Designing a small helical binder against HypA

A tryptophan on a loop of the hydrogenase maturation factor HypA, from Actinomycetota, presents a broad aromatic surface between a valine and a leucine. Charged residues lie around this nonpolar patch, and the starting design, a minibinder of 77 residues, covers it with two helices. All structures and binding outcomes described here are computational predictions, not measurements.

Target sequence: MHELALCRSIARIAEQHRAGRGVERVGVRLGALRQAVPEALERCWSVVTRGTGLAGSALVFEIVPLVVRCTACGSRTRLREVWLRCDACGSVDVDVVAGDEFVLTYLDLADDAGCAVDAGRAARPGGGH

Starting binder sequence: SEELFRRVLRLARRMQRIAEGYSKEDQKEVLQVRKVLLRNSQEMTEDTIEEVASMIAGFKNKRLARKIYRAFKDFLQ

The two are predicted to dock like this:
């Protein structure tokens, strides 16, 4: 369910950027806060892209660790759990500085070796620009 | 949607703040609710809403359950 919705968003953006060309790989940065399961993402990608110009492409993703900065003491904490707390002082008054990403980062085209998709910046799946 | 993700994240953080004065066992129940919410942050279905409500109703600490449910109800508006 969740991974299917993520893959639909990625596919929509990739379709917009491929300009009719075949696609070998789609790169995505995905924050740990999104709670996605890698194996489920890969399965959902197959399903979403079947019968489209993205069929047969690989979804390549990087899980970005969750990092917060404490507003009380300024310390940064890398968290393994989605319980947002500063390790230095125990405060829950923290800002997320990494780990909330959902960004398409690159698109490798199948038919044009050495030609990169250049949309000017990484696209943000889910309707973000 | 990304707007839903941000609303879900704000709700999850509010739930954590509510739970701060409670036991570690109580906080684990709140953590599980937060995980379900974040896993459903692209799309919130009726089934997910019912699952979250059921989880909160099952909390051992009923005062905490009422506070968490009120936060969830406010989010659903």
């Amino acid at each position: 369910m969740h991974e299917l919705a993520l893959c639909r968003s990625i596919a929509r953006i990739a379709e917009q950027h491929r300009a009719g060309r075949g696609v070998e790989r789609v790169g995505v940065r995905l924050g740990a806060l999104r709670q996605a399961v890698p194996e489920a993402l890969e399965r959902c990608w197959s399903v979403v892209t079947r019968g489209t110009g993205l069929a047969g492409s690989a979804l390549v993703f990087e899980i970005v660790p969750l990092v917060v900065r404490c507003t009380a003491c300024g310390s940064r904490t890398r968290l393994r759990e989605v319980w947002l707390r500063c390790d230095a002082c125990g405060s829950v008054d923290v800002d997320v500085v990494a780990g909330d990403e959902f960004v398409l980062t690159y698109l490798d085209l199948a038919d044009d070796a050495g030609c990169a998709v250049d949309a000017g910046r990484a696209a943000r799946p889910g309707g973000g620009h | 949607s990304e707007e839903l993700f941000r609303r879900v994240l704000r709700l999850a953080r509010r739930m954590q703040r509510i739970a701060e004065g409670y036991s570690k066992e109580d906080q684990k129940e709140v953590l599980q609710v937060r995980k379900v919410l974040l896993r459903n942050s692209q799309e919130m279905t009726e089934d997910t809403i019912e699952e979250v409500a059921s989880m909160i109703a099952g909390f051992k600490n009923k005062r905490l359950a009422r506070k968490i449910y009120r936060a969830f109800k406010d989010f659903l508006q």

Mutations always refer to the binder. Each candidate is made from, and compared with, the best design so far, which is initially the starting design.

The first candidate, L9F/L38A/R39S/Q42V, has much lower predicted affinity and is discarded. Originally, L9 on the first helix meets target L33, while L38 and R39 on the second reach target V82, H2 and Q35. The loop residue Q42 rests against target L6 and F102. The variant has no reliable modelled placement, so the loss cannot be traced to one mutation.

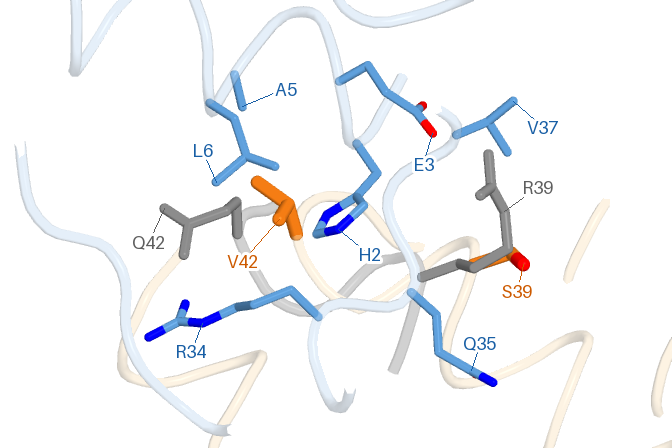
Binder Q42V and R39S near target H2, L6 and Q35, with old side chains gray, new ones orange and target residues blue. Dashes in these pictures mark polar contacts in a single prediction; the text follows the consensus of the predictions, so the two can differ.

With R6K, predicted affinity is essentially unchanged, and arginine stays. On the first helix, it forms a salt bridge with target D100 but also lies near the positive target R34. Lysine makes no lasting contact, so an attraction and a repulsion may disappear together.

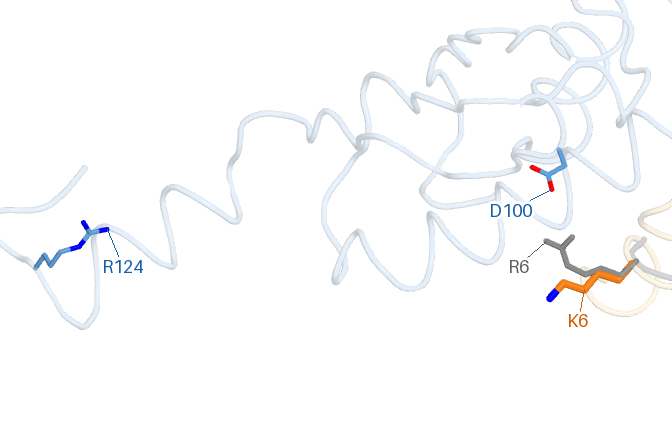
Binder R6K with target D100 and R124.

R17Y likewise leaves predicted affinity level and is not adopted. Further along the same helix, tyrosine gives up a salt bridge with target D93 to lie against target V92 and hydrogen bond to its backbone, apparently an even exchange.

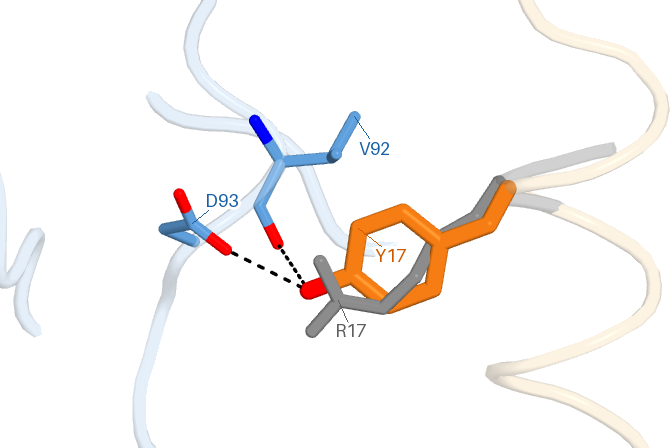
Binder R17Y beside target V92 and D93.

For S1D/F5H/V30A/L38M, predicted affinity decreases sharply, and the set is dropped. Position 1 stays clear of the target. Histidine hydrogen bonds to target D100, where F5 offered a nonpolar ring, and methionine shifts position 38 from target V82 to L33. Alanine no longer reaches target W83, which binder Q27 also leaves. Thinner coverage of the nonpolar patch is a plausible cause.

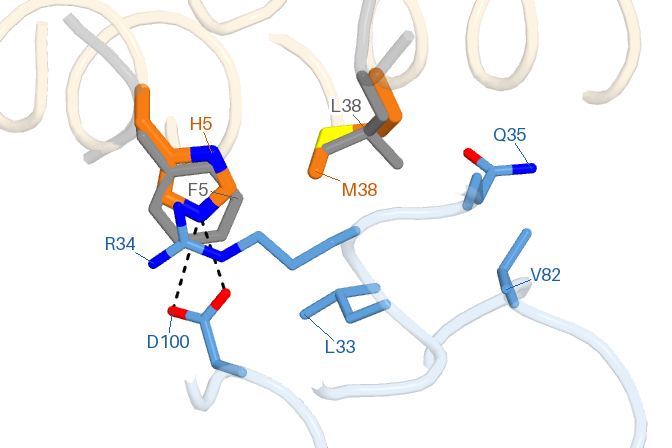
Binder L38M and F5H among target L33, R34, V82 and D100.

E20L/R39A increases predicted affinity and becomes the best design so far. Leucine keeps the glutamate's contact with target V92, a better chemical match for a valine. Alanine remains against target H2 and Q35 while removing a positive charge near target R34. Either change could account for the gain.

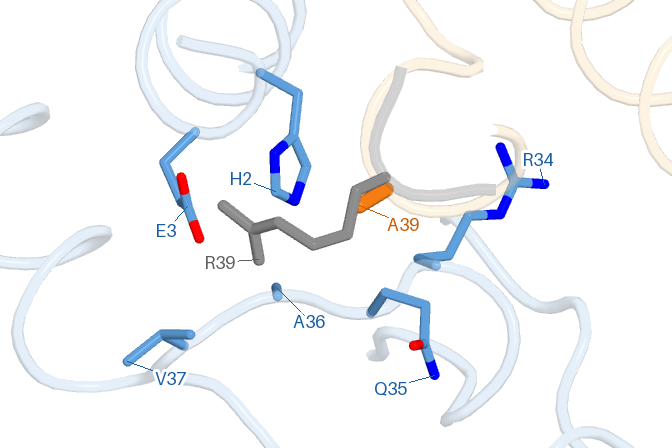
Binder R39A near target H2, R34 and Q35.

Predicted affinity holds steady with L38F/I49V, which is not retained. Phenylalanine extends the leucine's contact with target V82 to L33 and Q35, but binder L9 and A39 lose those same partners, suggesting that contact is merely redistributed. Position 49, on the third helix, is away from the interface.

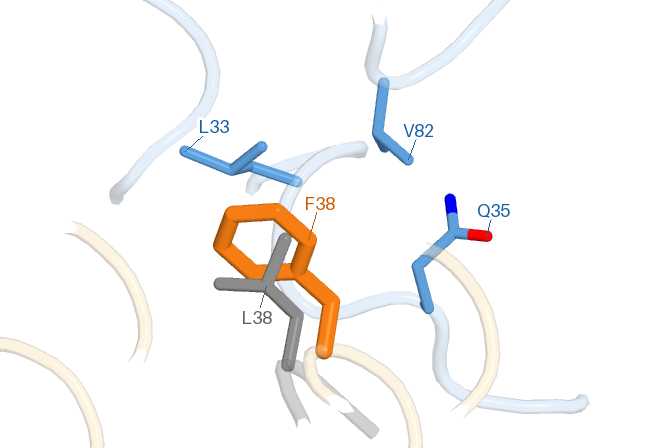
Binder L38F with target L33, Q35 and V82.

L9Q/R13W/R17L/Q27L gives far lower predicted affinity and is set aside. It alters the residues facing target L33 and W83, removes the R17 salt bridge with target D93, and replaces R13, which lies along target L84 and hydrogen bonds to the target's V94 backbone. No dependable complex emerges to show which loss matters most.

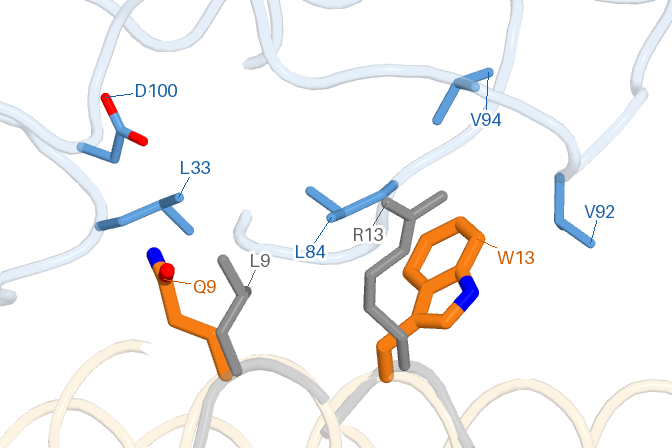
Binder R13W and L9Q, laid onto the earlier design's pose, near target L33, L84 and V94.

Under E2D/L9I/Q27W/L38Y, predicted affinity also decreases steeply, and nothing is kept. Aspartate shortens the side chain that pairs with target R34, isoleucine changes the shape facing target L33, and large rings replace the residues against target W83 and V82. Crowding is possible, but the binder's position is too uncertain to tell.

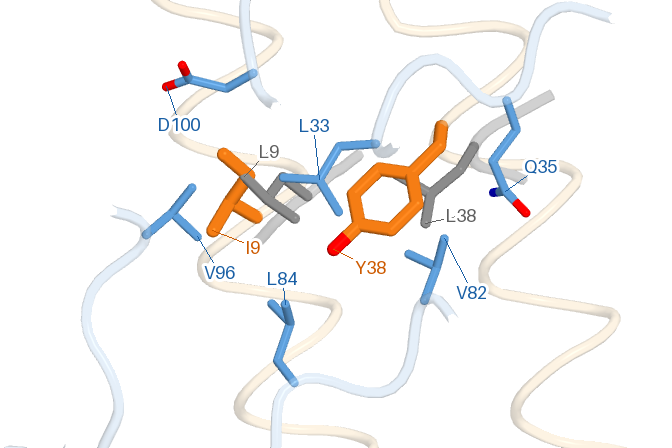
Binder L38Y and L9I near target L33, Q35 and V82.

Predicted affinity is lower for Q16M/V30L, so both original residues remain. Q16, on the first helix, touches target W83 and L84 and hydrogen bonds to the L84 backbone. Methionine contacts target W83, R85 and V92, but its side chain cannot supply that bond. Leucine at 30 loses target W83, as do binder Q27 and R34, so added nonpolar bulk seems to disturb the fit.

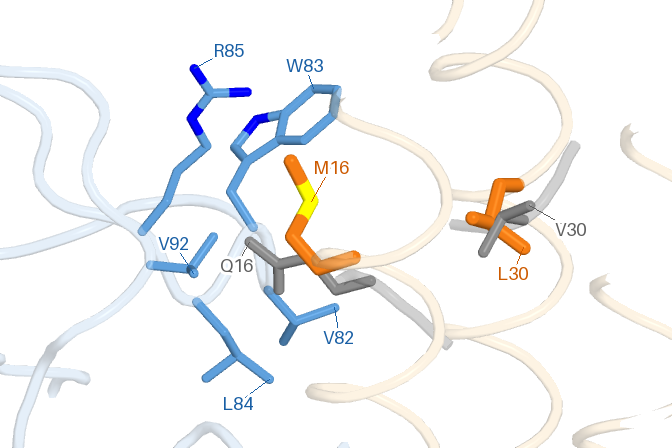
Binder Q16M and V30L around target W83, L84, R85 and V92.

L38F/D74E makes no appreciable difference to predicted affinity and is not carried forward. The ring again spans target L33, Q35 and V82 while binder L9 and A39 lose contacts. Position 74, on the fourth helix, does not engage the target with either acid.

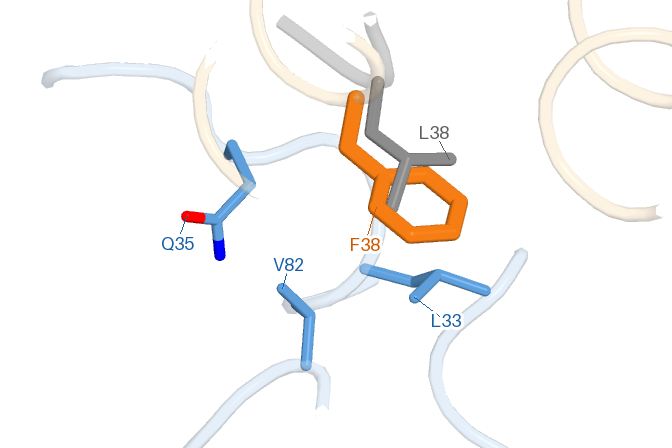
Binder L38F against target L33, Q35 and V82.

With E2R/Q16A, predicted affinity is much lower, and the pair is rejected. Arginine puts a positive charge where glutamate paired with target R34, and alanine removes the side chain that bonded to the target's L84 backbone. Both could be costly, although no trustworthy arrangement is available to separate them.

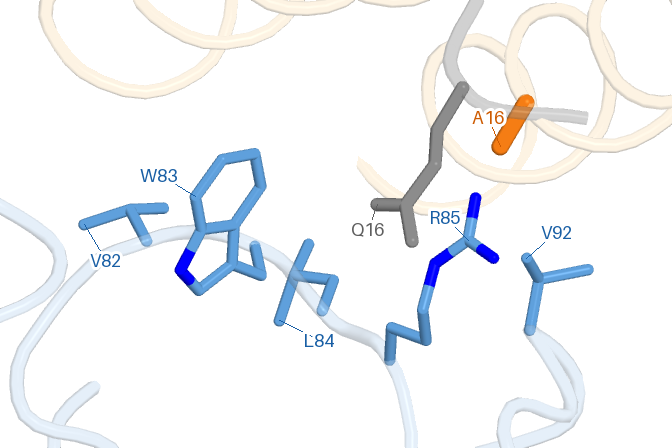
Binder Q16A beside target W83 and L84.

F5Q alone causes a large decrease in predicted affinity, and phenylalanine stays. Its ring lies against target L33, R34 and D100, whereas the glutamine variant finds no convincing position on the target. A flexible polar amide is probably a poor substitute for that flat, nonpolar surface.

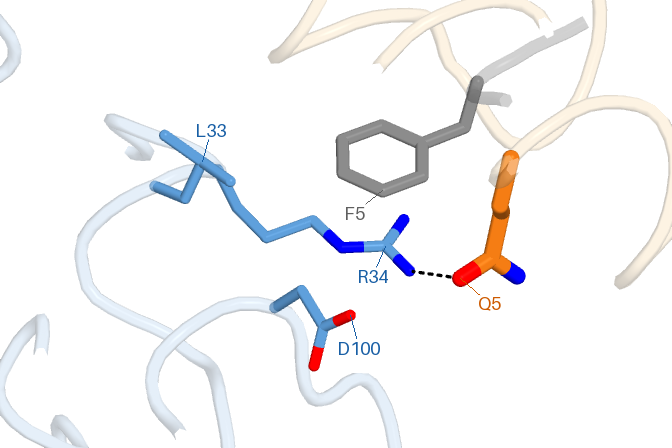
Binder F5Q with target L33, R34 and D100.

For R6K/Q27Y, predicted affinity is again far lower, and neither is kept. The mutations replace the binder's partners for target D100 and W83, and the resulting complex is poorly defined. Because R6K was neutral in the starting design, suspicion falls on tyrosine, which may be too bulky beside the tryptophan.

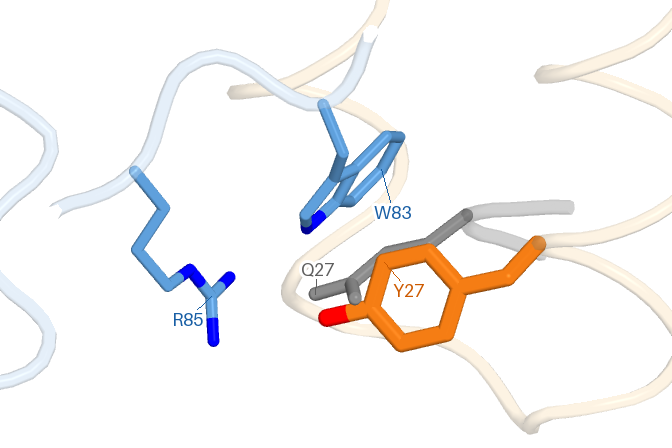
Binder Q27Y near target W83 and R85.

I49V by itself leaves predicted affinity much as it was and is not adopted. Neither side chain has a persistent target contact, consistent with a position outside the interface.

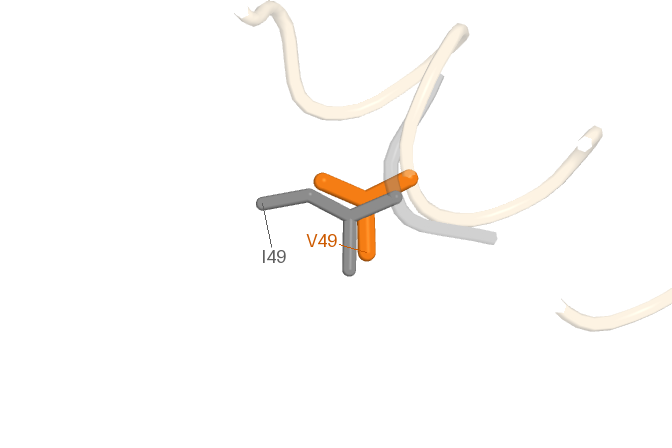
Binder I49V, with no target residue close enough to draw.

Predicted affinity is higher with L31N, which becomes the best design so far. On the second helix, leucine touches target V82 and W83, while asparagine keeps only W83. Binder R13 gains a hydrogen bond to the target's V92 backbone, but that bond also appeared with the neutral L38F/I49V, so the contacts do not readily explain the gain.

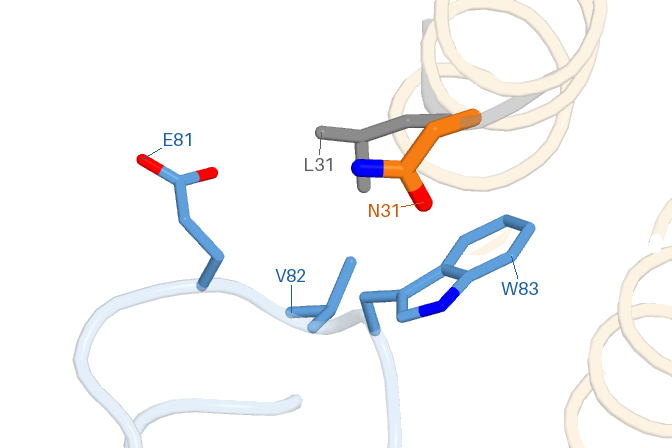
Binder L31N beside target E81, V82 and W83.

E3R/N31L/R34M/L38F increases predicted affinity and is carried forward in full. Position 3 stays off the target, and the restored leucine regains target V82. Methionine trades binder R34's hydrogen bond to the target's V82 backbone for nonpolar contact with V82 and W83, while phenylalanine spans target L33, Q35 and V82. Together they plausibly form a more continuous hydrophobic face. None earns individual credit, particularly as L38F was neutral earlier and N31L reverses a favorable mutation.

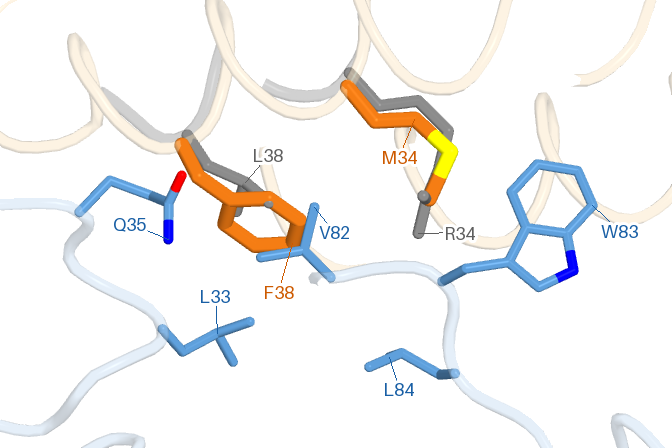
Binder L38F and R34M along target L33, Q35, V82 and W83.

With F5N, predicted affinity decreases, and the mutation is not taken up. Asparagine only grazes target R34 and D100 and misses L33, and the salt bridges from binder E2 and R6 disappear. Together with F5Q, this suggests that the ring both covers the target and steadies the neighboring charge pairs.

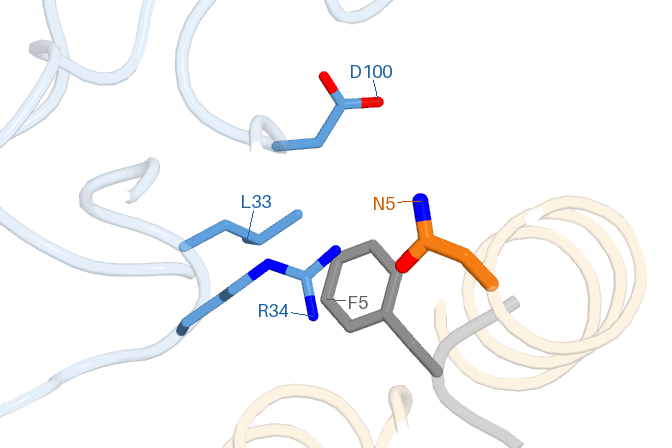
Binder F5N near target L33, R34 and D100.

R6A/F38W/N40T/Q42T has much lower predicted affinity and is discarded. Alanine loses the salt bridge with target D100, tryptophan keeps target L33 and V82 but loses Q35, and position 40 still only brushes target H2. Threonine at 42 touches target L6 and F102, giving up glutamine's contact with target A5 and its hydrogen bond to target S9. The cost may be spread across these losses.

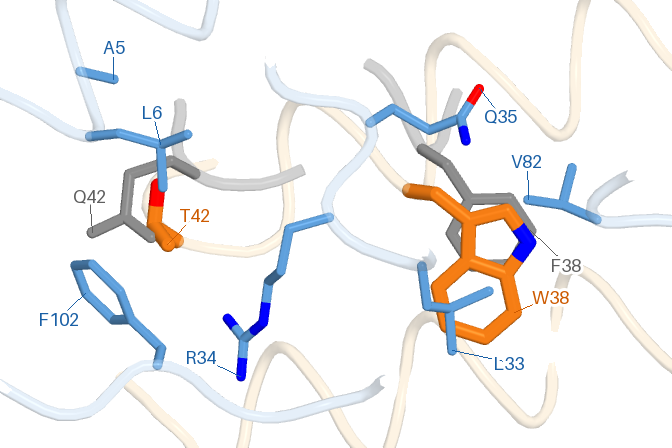
Binder Q42T and F38W near target A5, L6, L33, Q35 and V82.

The best design overall therefore carries E3R/E20L/R34M/L38F/R39A relative to the start. Its predicted affinity is far higher than that of the starting design, and its interface is modelled with confidence.

Final binder sequence: SERLFRRVLRLARRMQRIALGYSKEDQKEVLQVMKVLFANSQEMTEDTIEEVASMIAGFKNKRLARKIYRAFKDFLQ

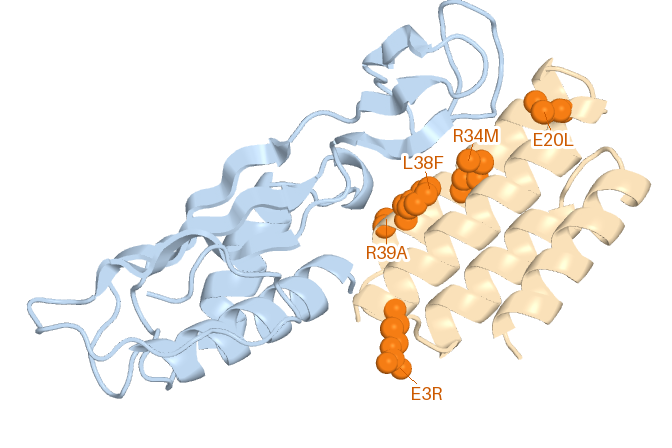
The whole final complex, with the target pale blue, the binder pale orange and side chains that differ from the start as orange spheres.

The predictions favor a binder that covers target V82, W83 and L33 with closely fitted, mostly nonpolar side chains. The clearest preference is for phenylalanine at binder position 5. Methionine at 34 and phenylalanine at 38 are favored as part of a combination, as are leucine at 20, against target V92, and a small residue at 39. Position 31 accepts leucine or asparagine, depending on its surroundings.

Around this core, the favored design keeps glutamine at 27 beside target W83, and uses binder R13 and Q16 to hydrogen bond to the target's backbone and Q42 to reach target S9. Binder E2, K35 and E43 pair with target R34, E81 and R8, respectively, while the salt bridges at binder positions 6 and 17 appear individually replaceable. The predictions argue against polar amides at position 5 and, less firmly because the mutations came in groups, against large rings at 27, replacing Q16 or V30, and reversing the charge at position 2.